# A nanobody against a bacterial DUF2442 domain protein

The surface this nanobody covered on its target, a bacterial DUF2442 domain-containing protein, comprised several strands, a short connecting loop and part of the C-terminal tail.

Target: MYEHEGICYAETTSPGIRIIAVKPLPNRMLRVTFSNGEIRRFDTKKLKGPAFAPLAEDAVFENPIIFHGILTWADGTIDVAPETVYAESQIDEEVSA

Starting nanobody: QVKLQQSGGGLVQPGGSLRLSCAASESIGANYFRGWYRQAPGNQRELVATIDSGGGTYYADSVKGRFTISRDNAKNTVYLQMNNLEPGDTAVYYCNLLEIYSIYDVDPYWGQGTQVTVSS

Predicted structure:
């Protein structure tokens, strides 16, 4: 998997991990389901840099979209590599029944 | 509500084999993952293997080539065949069902856990 500036780049038919579901939680957290079947909790406050500053607004944070397995906001102007989300996330043992 | 019933754990010597089973109480939807996680004392639960509704599989690096996930859809049952077991495989193994309804609506289910102990 090739990554540049938090964006996952596929060089050919790269079989990287993908995000298939996302749910906003309190405190700027996300519940994320990955292509391997795991559910993890990701703290979006770990995303550093001016590109992520708009996530401080509820109207941005609460409206994620998954585009080709990549977590995005603001019509794709904010995105983060699935591998980054996975590496920085924690097991979510409080998933609903 | 789906319930998951596990069986097949136990005590084995290094190099031995075990097969874990996990039966679901009712039919499963069209988009899902079935899988196995494990948790050793003092550690976080970790993913071992999954199989999705299309038959695609995933394995943790630590078990590749030694463990095989499979399913019998007629019995609503998923299996984990564990070969060449090592002391590091000692853990409580949990089966998992993840039903996926949309990018925002995912329901997980867990089995009760089965102890696997690998000790000489």
């Amino acid at each position: 998997m090739y990554e540049h500036e938090g964006i996952c780049y596929a060089e050919t038919t790269s079989p990287g991990i993908r995000i298939i579901a996302v749910k906003p939680l309190p405190n700027r957290m996300l519940r994320v389901t990955f292509s391997n079947g795991e559910i993890r909790r990701f703290d979006t406050k770990k995303l550093k840099g001016p590109a992520f500053a708009p996530l401080a607004e509820d109207a941005v944070f609460e409206n994620p979209i998954i585009f080709h397995g990549i977590l995005t906001w603001a019509d794709g102007t904010i995105d983060v590599a699935p591998e980054t989300v996975y590496a920085e996330s924690q097991i979510d043992e409080e998933v609903s029944a | 509500q789906v319930k998951l019933q596990q069986s097949g754990g136990g005590l084995v010597q290094p190099g031995g084999s075990l097969r874990l089973s996990c039966a679901a109480s009712e039919s499963i939807g069209a988009n899902y993952f079935r899988g196995w996680y494990r948790q050793a004392p003092g550690n976080q639960r970790e993913l071992v293997a999954t199989i999705d509704s299309g038959g695609g599989t995933y394995y943790a690096d630590s078990v590749k080539g030694r463990f095989t996930i499979s399913r019998d859809n007629a019995k609503n049952t998923v299996y984990l065949q564990m070969n060449n077991l090592e002391p590091g495989d000692t853990a409580v193994y949990y089966c998992n069902l993840l039903e996926i309804y949309s990018i925002y609506d995912v329901d997980p289910y867990w089995g009760q856990g089965t102890q696997v102990t690998v000790s000489s």

Numbering is sequential along each chain and follows no antibody scheme. All structures and effects on binding here were predicted by computation, not measured at the bench. Each variant was built on the running best and compared with it.

## 1. F33A and D107V

The binder's F33, in CDR1, lay against target I20, S35, N36 and G37, while D107 in CDR3 had no steady partner. Carrying F33A and D107V, the binder was predicted to bind far worse. No reliable pose emerged. Losing the ring plausibly left a gap, though D107V may have contributed.

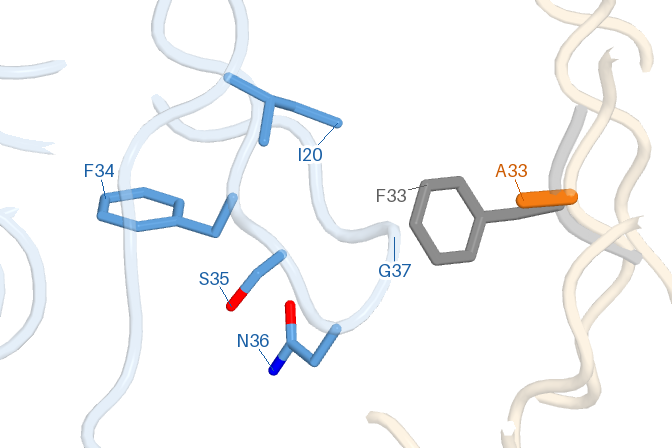
F33A laid onto the earlier pose near target I20 and S35 to G37, with the old side chain gray, the new one orange and target residues blue. These views use one predicted model apiece and draw its polar contacts as dashes; the text counts only contacts that most of the models share.

## 2. F33W and Y104H

F33W enlarged that ring, and Y104H replaced a CDR3 tyrosine hydrogen-bonded to the backbone of target P64. This form was expected to grip far less tightly. Its placement was uncertain, so crowding by tryptophan and loss of the tyrosine's bond both remained possible causes.

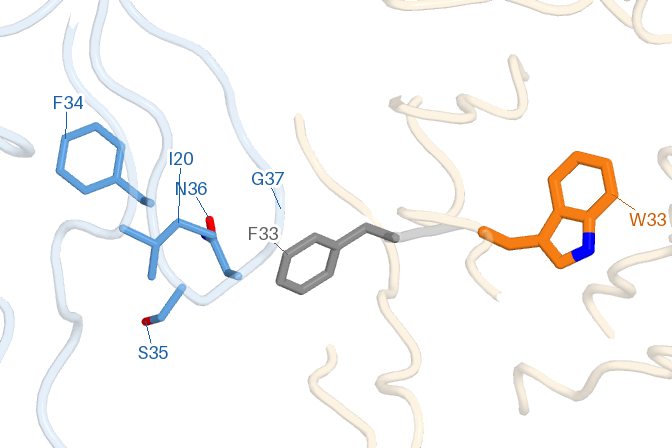
F33W laid onto the earlier pose near target I20 and S35 to G37.

## 3. P108T

The binder's P108, in CDR3, rested on target I39 and V95. P108T stabilized the modelled complex and became the running best. Threonine kept only the V95 contact, so extra packing did not explain the gain; removing proline may have freed the backbone.

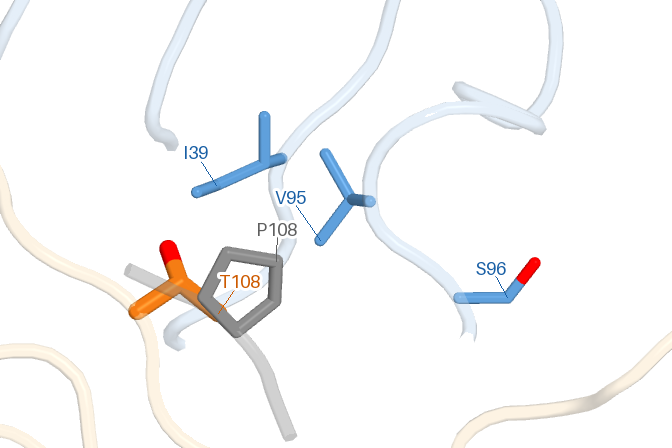
P108T with target I39, V95 and S96.

## 4. F33S and I100Y

F33S removed the ring covering target I20 and the S35 loop, while I100Y enlarged a CDR3 residue that grazed I20. With both, predicted binding was severely impaired. The binder found no convincing position, suggesting that added bulk at 100 could not substitute for the ring.

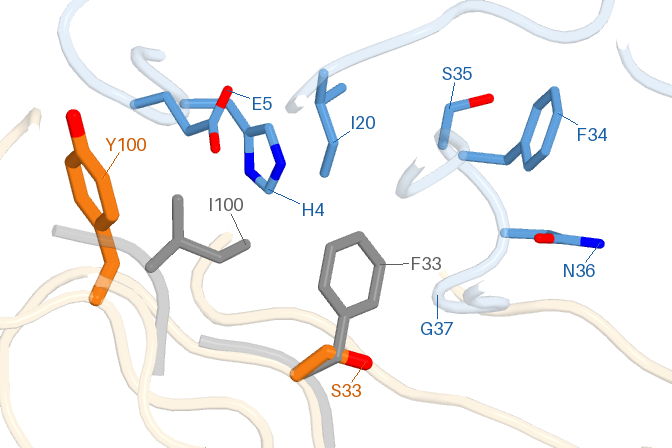
F33S and I100Y laid onto the earlier pose near target H4, E5, I20 and S35 to G37.

## 5. N31D and F33T

The binder's N31, in CDR1, had no lasting contact, whereas F33 spanned target I20 and the loop. The N31D, F33T form was computed to hold on far more weakly. There was no dependable pose. Threonine probably covered too little surface, although the added charge was not tested separately.

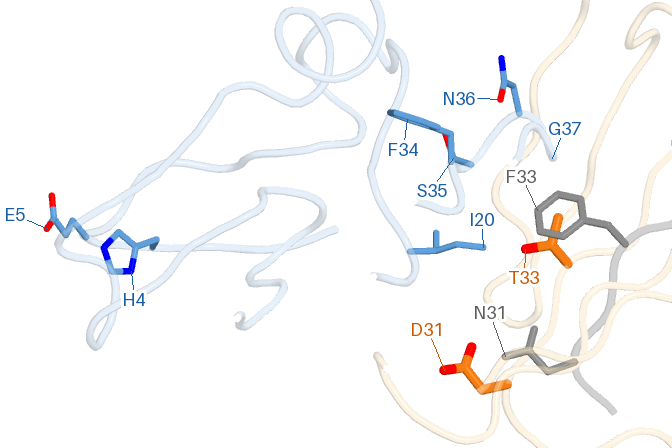
F33T and N31D near target H4, E5, I20 and S35 to G37.

## 6. Y58L

The binder's Y58, in CDR2, leaned on target N36. Y58L greatly destabilized the predicted complex. This change alone left the pose unresolved, perhaps because a flat ring supports the asparagine in a way that branched leucine cannot.

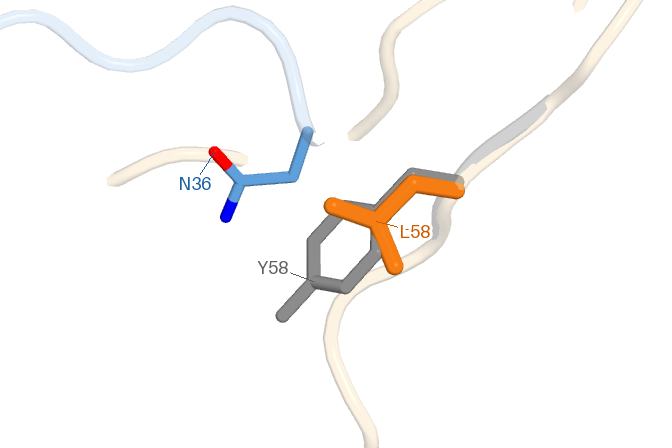
Y58L laid onto the earlier pose beside target N36.

## 7. L98V and I103T

In CDR3, L98 contacted target G37 and I39, while I103 touched I66 and paired backbone to backbone with V22. Carrying L98V and I103T, the binder improved greatly in predicted binding and became the running best.

V98 retained only I39, and T103 kept the isoleucine's contacts. Binder I100 settled onto target I20 as F33 left it, and T108 reached I39. Smaller side chains may have let CDR3 seat better, but neither change could be credited individually.

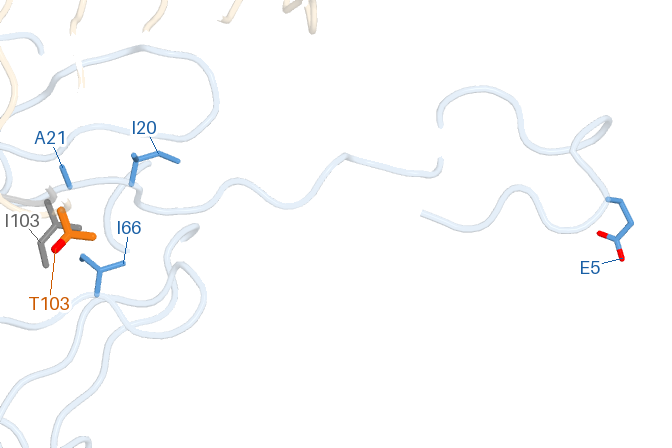
I103T with target E5, I20, A21 and I66.

## 8. D107Y and T108Q

The binder's D107 still lacked a steady partner, and T108 lay on target I39. The D107Y, T108Q form was predicted to grip more tightly and was carried forward.

Y107 packed against target S96. Q108 kept I39, hydrogen-bonded to the backbones of D92 and E94, and used its own backbone to bind S96. Elsewhere, binder Q1 bonded to S96, Y37 met I91, and F33 regained I20 from I100. Glutamine's reach and the removal of a negative charge near this acidic tail could both have helped.

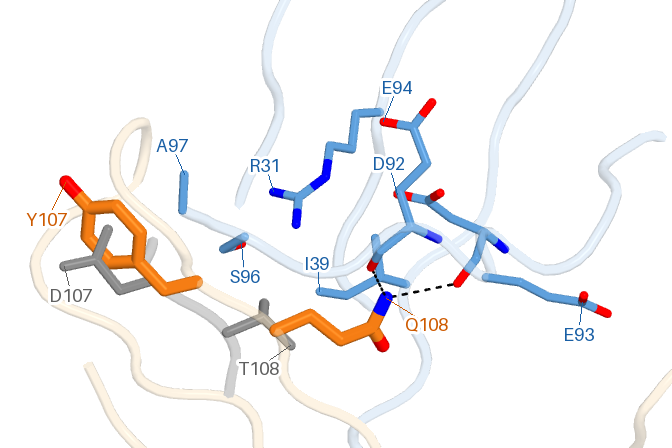
T108Q and D107Y with target R31, I39, D92 to E94 and S96.

## 9. F33N

The binder's F33 again covered target I20 and S35 to G37. F33N strongly destabilized the computed complex. Asparagine reached only G37, and more distant contacts with target R31, I91 and S96 were lost. This single change suggested that the ring steadied the whole interface.

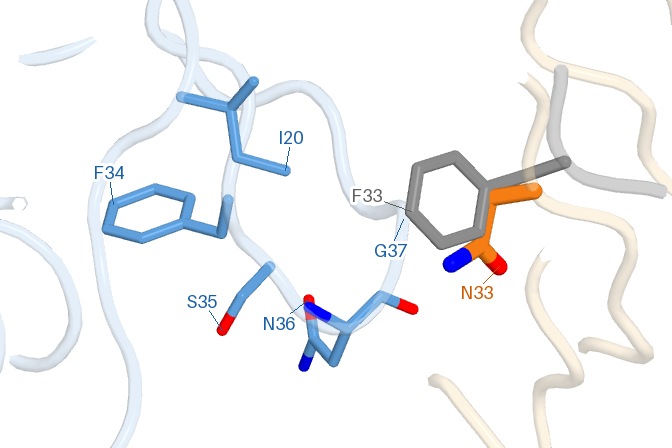
F33N with target I20 and S35 to G37.

## 10. Y58M and T103L

The binder's Y58 rested on target N36, and T103 paired with the V22 backbone. With Y58M and T103L, the binder was impaired in modelled binding. Both contacts survived and binder W110 gained target V95, so the contacts offered no clear explanation.

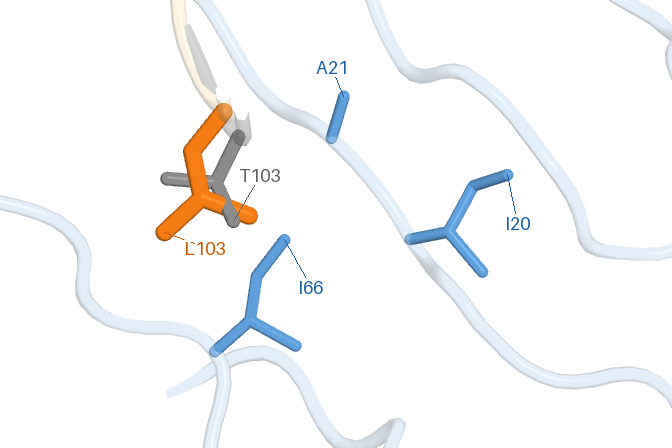
T103L with target I20, A21 and I66.

## 11. T103I and Q108A

T103I restored isoleucine opposite target V22, while Q108A trimmed the side chain reaching I39, D92 and E94. This form was expected to grip less tightly. Both positions kept their backbone bonds, but those side-chain contacts vanished. Binder Q1 and W110 lost bonds to the tail, though W110 gained V95. Losing glutamine was a plausible cost, inseparable here from the reversion.

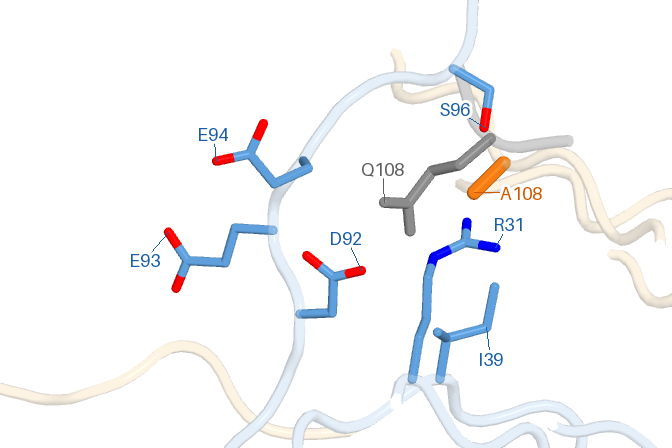
Q108A with target R31, I39, D92 to E94 and S96.

## 12. T50D and Y109P

The binder's T50, in CDR2, hydrogen-bonded to the backbone of target N36, and Y109 in CDR3 brushed V95 and S96. T50D with Y109P severely destabilized the predicted complex. No trustworthy pose remained. Aspartate cannot donate a hydrogen bond as a hydroxyl does, and proline might have distorted CDR3.

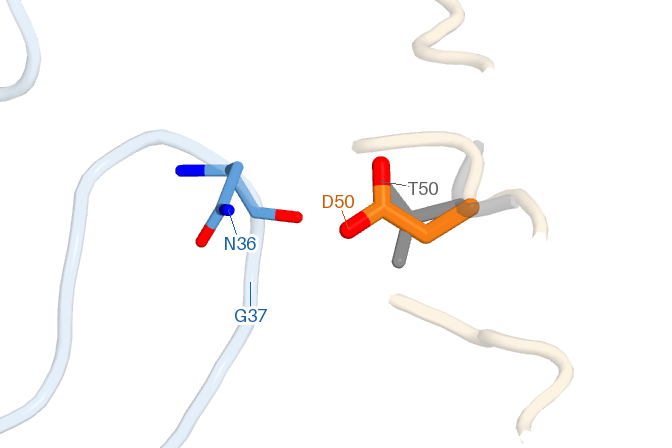
T50D laid onto the earlier pose near target N36 and G37.

## 13. F33I

F33I put an aliphatic side chain where the ring met target I20 and S35 to G37. Predicted binding fell steeply. Isoleucine touched only G37 and the pose shifted: binder I100 took over I20, and Q44 replaced Y37 and R45 against target I91. Hydrophobicity alone apparently could not replace the ring's shape.

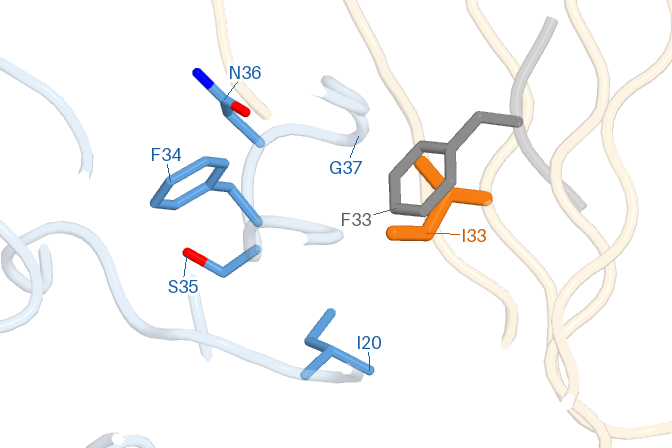
F33I with target I20 and S35 to G37.

## 14. T50S

The binder's T50 bonded to the backbone of target N36. The T50S form was computed to grip about as tightly, and the running best stood. Serine preserved the bond, suggesting that the hydroxyl mattered more than the methyl.

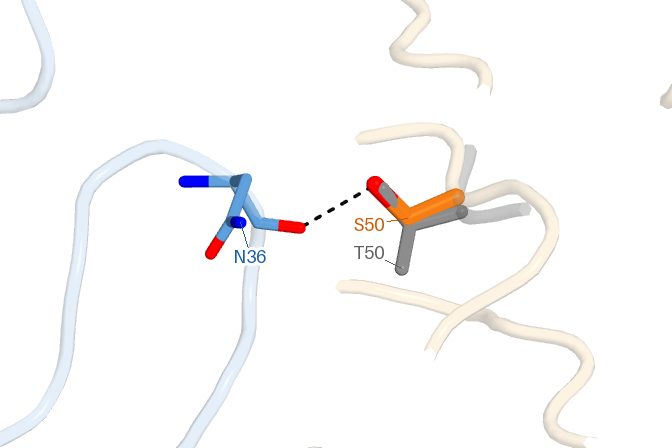
T50S beside target N36.

## 15. Y58L and Y104R

The binder's Y58 packed on target N36, while Y104 now only skimmed V22 and K23. Together, Y58L and Y104R greatly destabilized the modelled complex. L58 still touched N36, but R104 had no stable partner, the binder moved, and contacts with target S96 were lost. Y58L had been damaging alone, so arginine need not have been responsible.

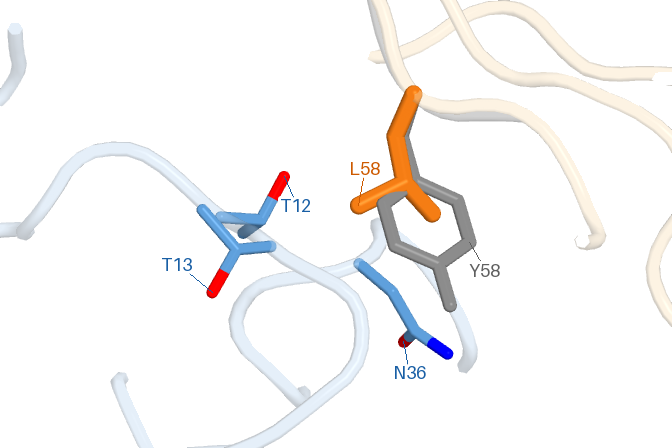
Y58L near target T12, T13 and N36, with the old binder laid onto the new pose.

## 16. Y104E and Q108N

The binder's Y104 lay at the edge of target V22 and K23, and Q108 linked I39 to the tail. Carrying Y104E and Q108N, the binder was predicted to bind less well. Both replacements kept their predecessors' contacts, but binder Q1, R45 and L47 lost target S96, I91 and N36, respectively. The shorter amide may have pulled the tail out of place, though glutamate's role was unresolved.

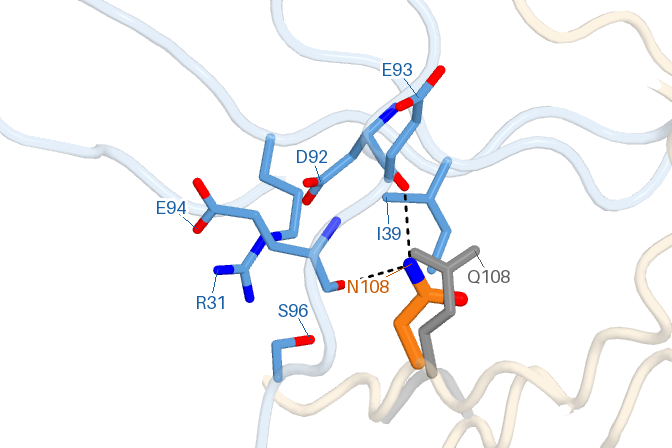
Q108N with target R31, I39, D92 to E94 and S96.

## 17. T50S and Y107H

The binder's T50 bonded to target N36, and Y107 lay against S96. The T50S, Y107H form was expected to grip much as before and was not adopted. Serine kept its bond, histidine only grazed S96, and binder Q1 let go of S96. Those two contacts with the tail therefore seemed dispensable.

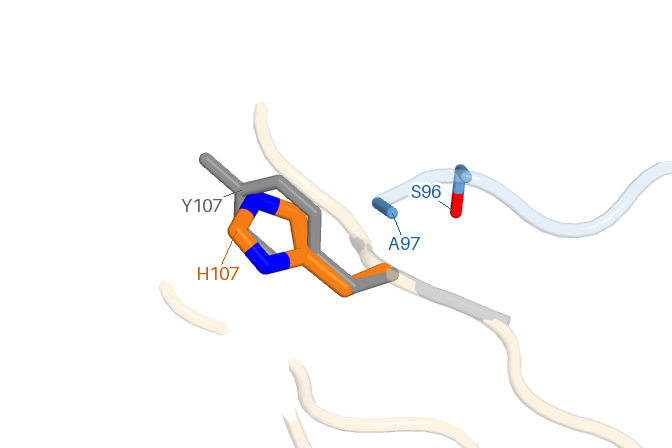
Y107H with target S96 and A97.

## 18. Y107E and Q108N

The binder's Y107 contacted target S96, while Q108 engaged I39, D92, E94 and S96. Y107E with Q108N destabilized the predicted complex. E107 found no steady partner, and N108 held only I39 and S96. Binder R45 lost I91 and its salt bridge with E93, and V106 lost target R31. The acidic tail may have repelled glutamate, with the shorter amide adding to the cost.

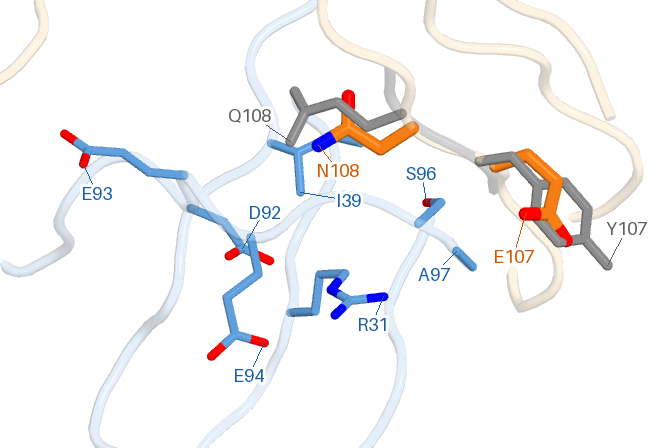
Q108N and Y107E with target R31, I39, D92 to E94 and S96.

## The best design and what this target wants

Variant 8 was best overall, differing from the start by L98V, I103T, D107Y and P108Q. It had a confidently modelled interface and far better predicted binding.

Final nanobody: QVKLQQSGGGLVQPGGSLRLSCAASESIGANYFRGWYRQAPGNQRELVATIDSGGGTYYADSVKGRFTISRDNAKNTVYLQMNNLEPGDTAVYYCNLVEIYSTYDVYQYWGQGTQVTVSS

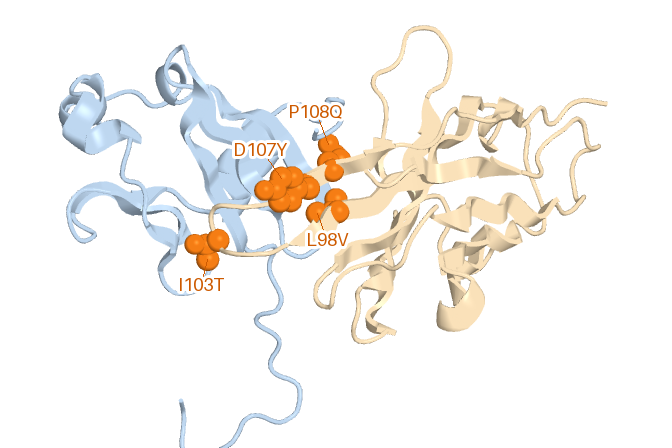
The whole final complex, target pale blue and binder pale orange, with side chains that differ from the start as orange spheres.

Over target I20 and the S35 to G37 loop, the predictions favored phenylalanine at binder position 33. Every replacement fared far worse, although only asparagine and isoleucine were tested alone. Target N36 was best served by tyrosine at binder 58 and a small hydroxyl side chain, threonine or serine, at 50.

In CDR3, the predictions favored V98 against target I39 and T103 alongside V22, a benefit shown only for the pair. Toward the acidic tail, they favored glutamine at 108 for its reach to the backbone, with tyrosine or histidine at 107. The binder's framework residues Y37, R45, L47 and W110 completed the interface, with R45 supplying a positive charge opposite target E93.

The clearest things to avoid were losing the ring at 33 and placing leucine at 58. On weaker evidence from paired changes, the predictions also disfavored larger hydrophobic residues at 103, shorter side chains at 108, acidic residues at 50, 104 or 107, and proline at 109.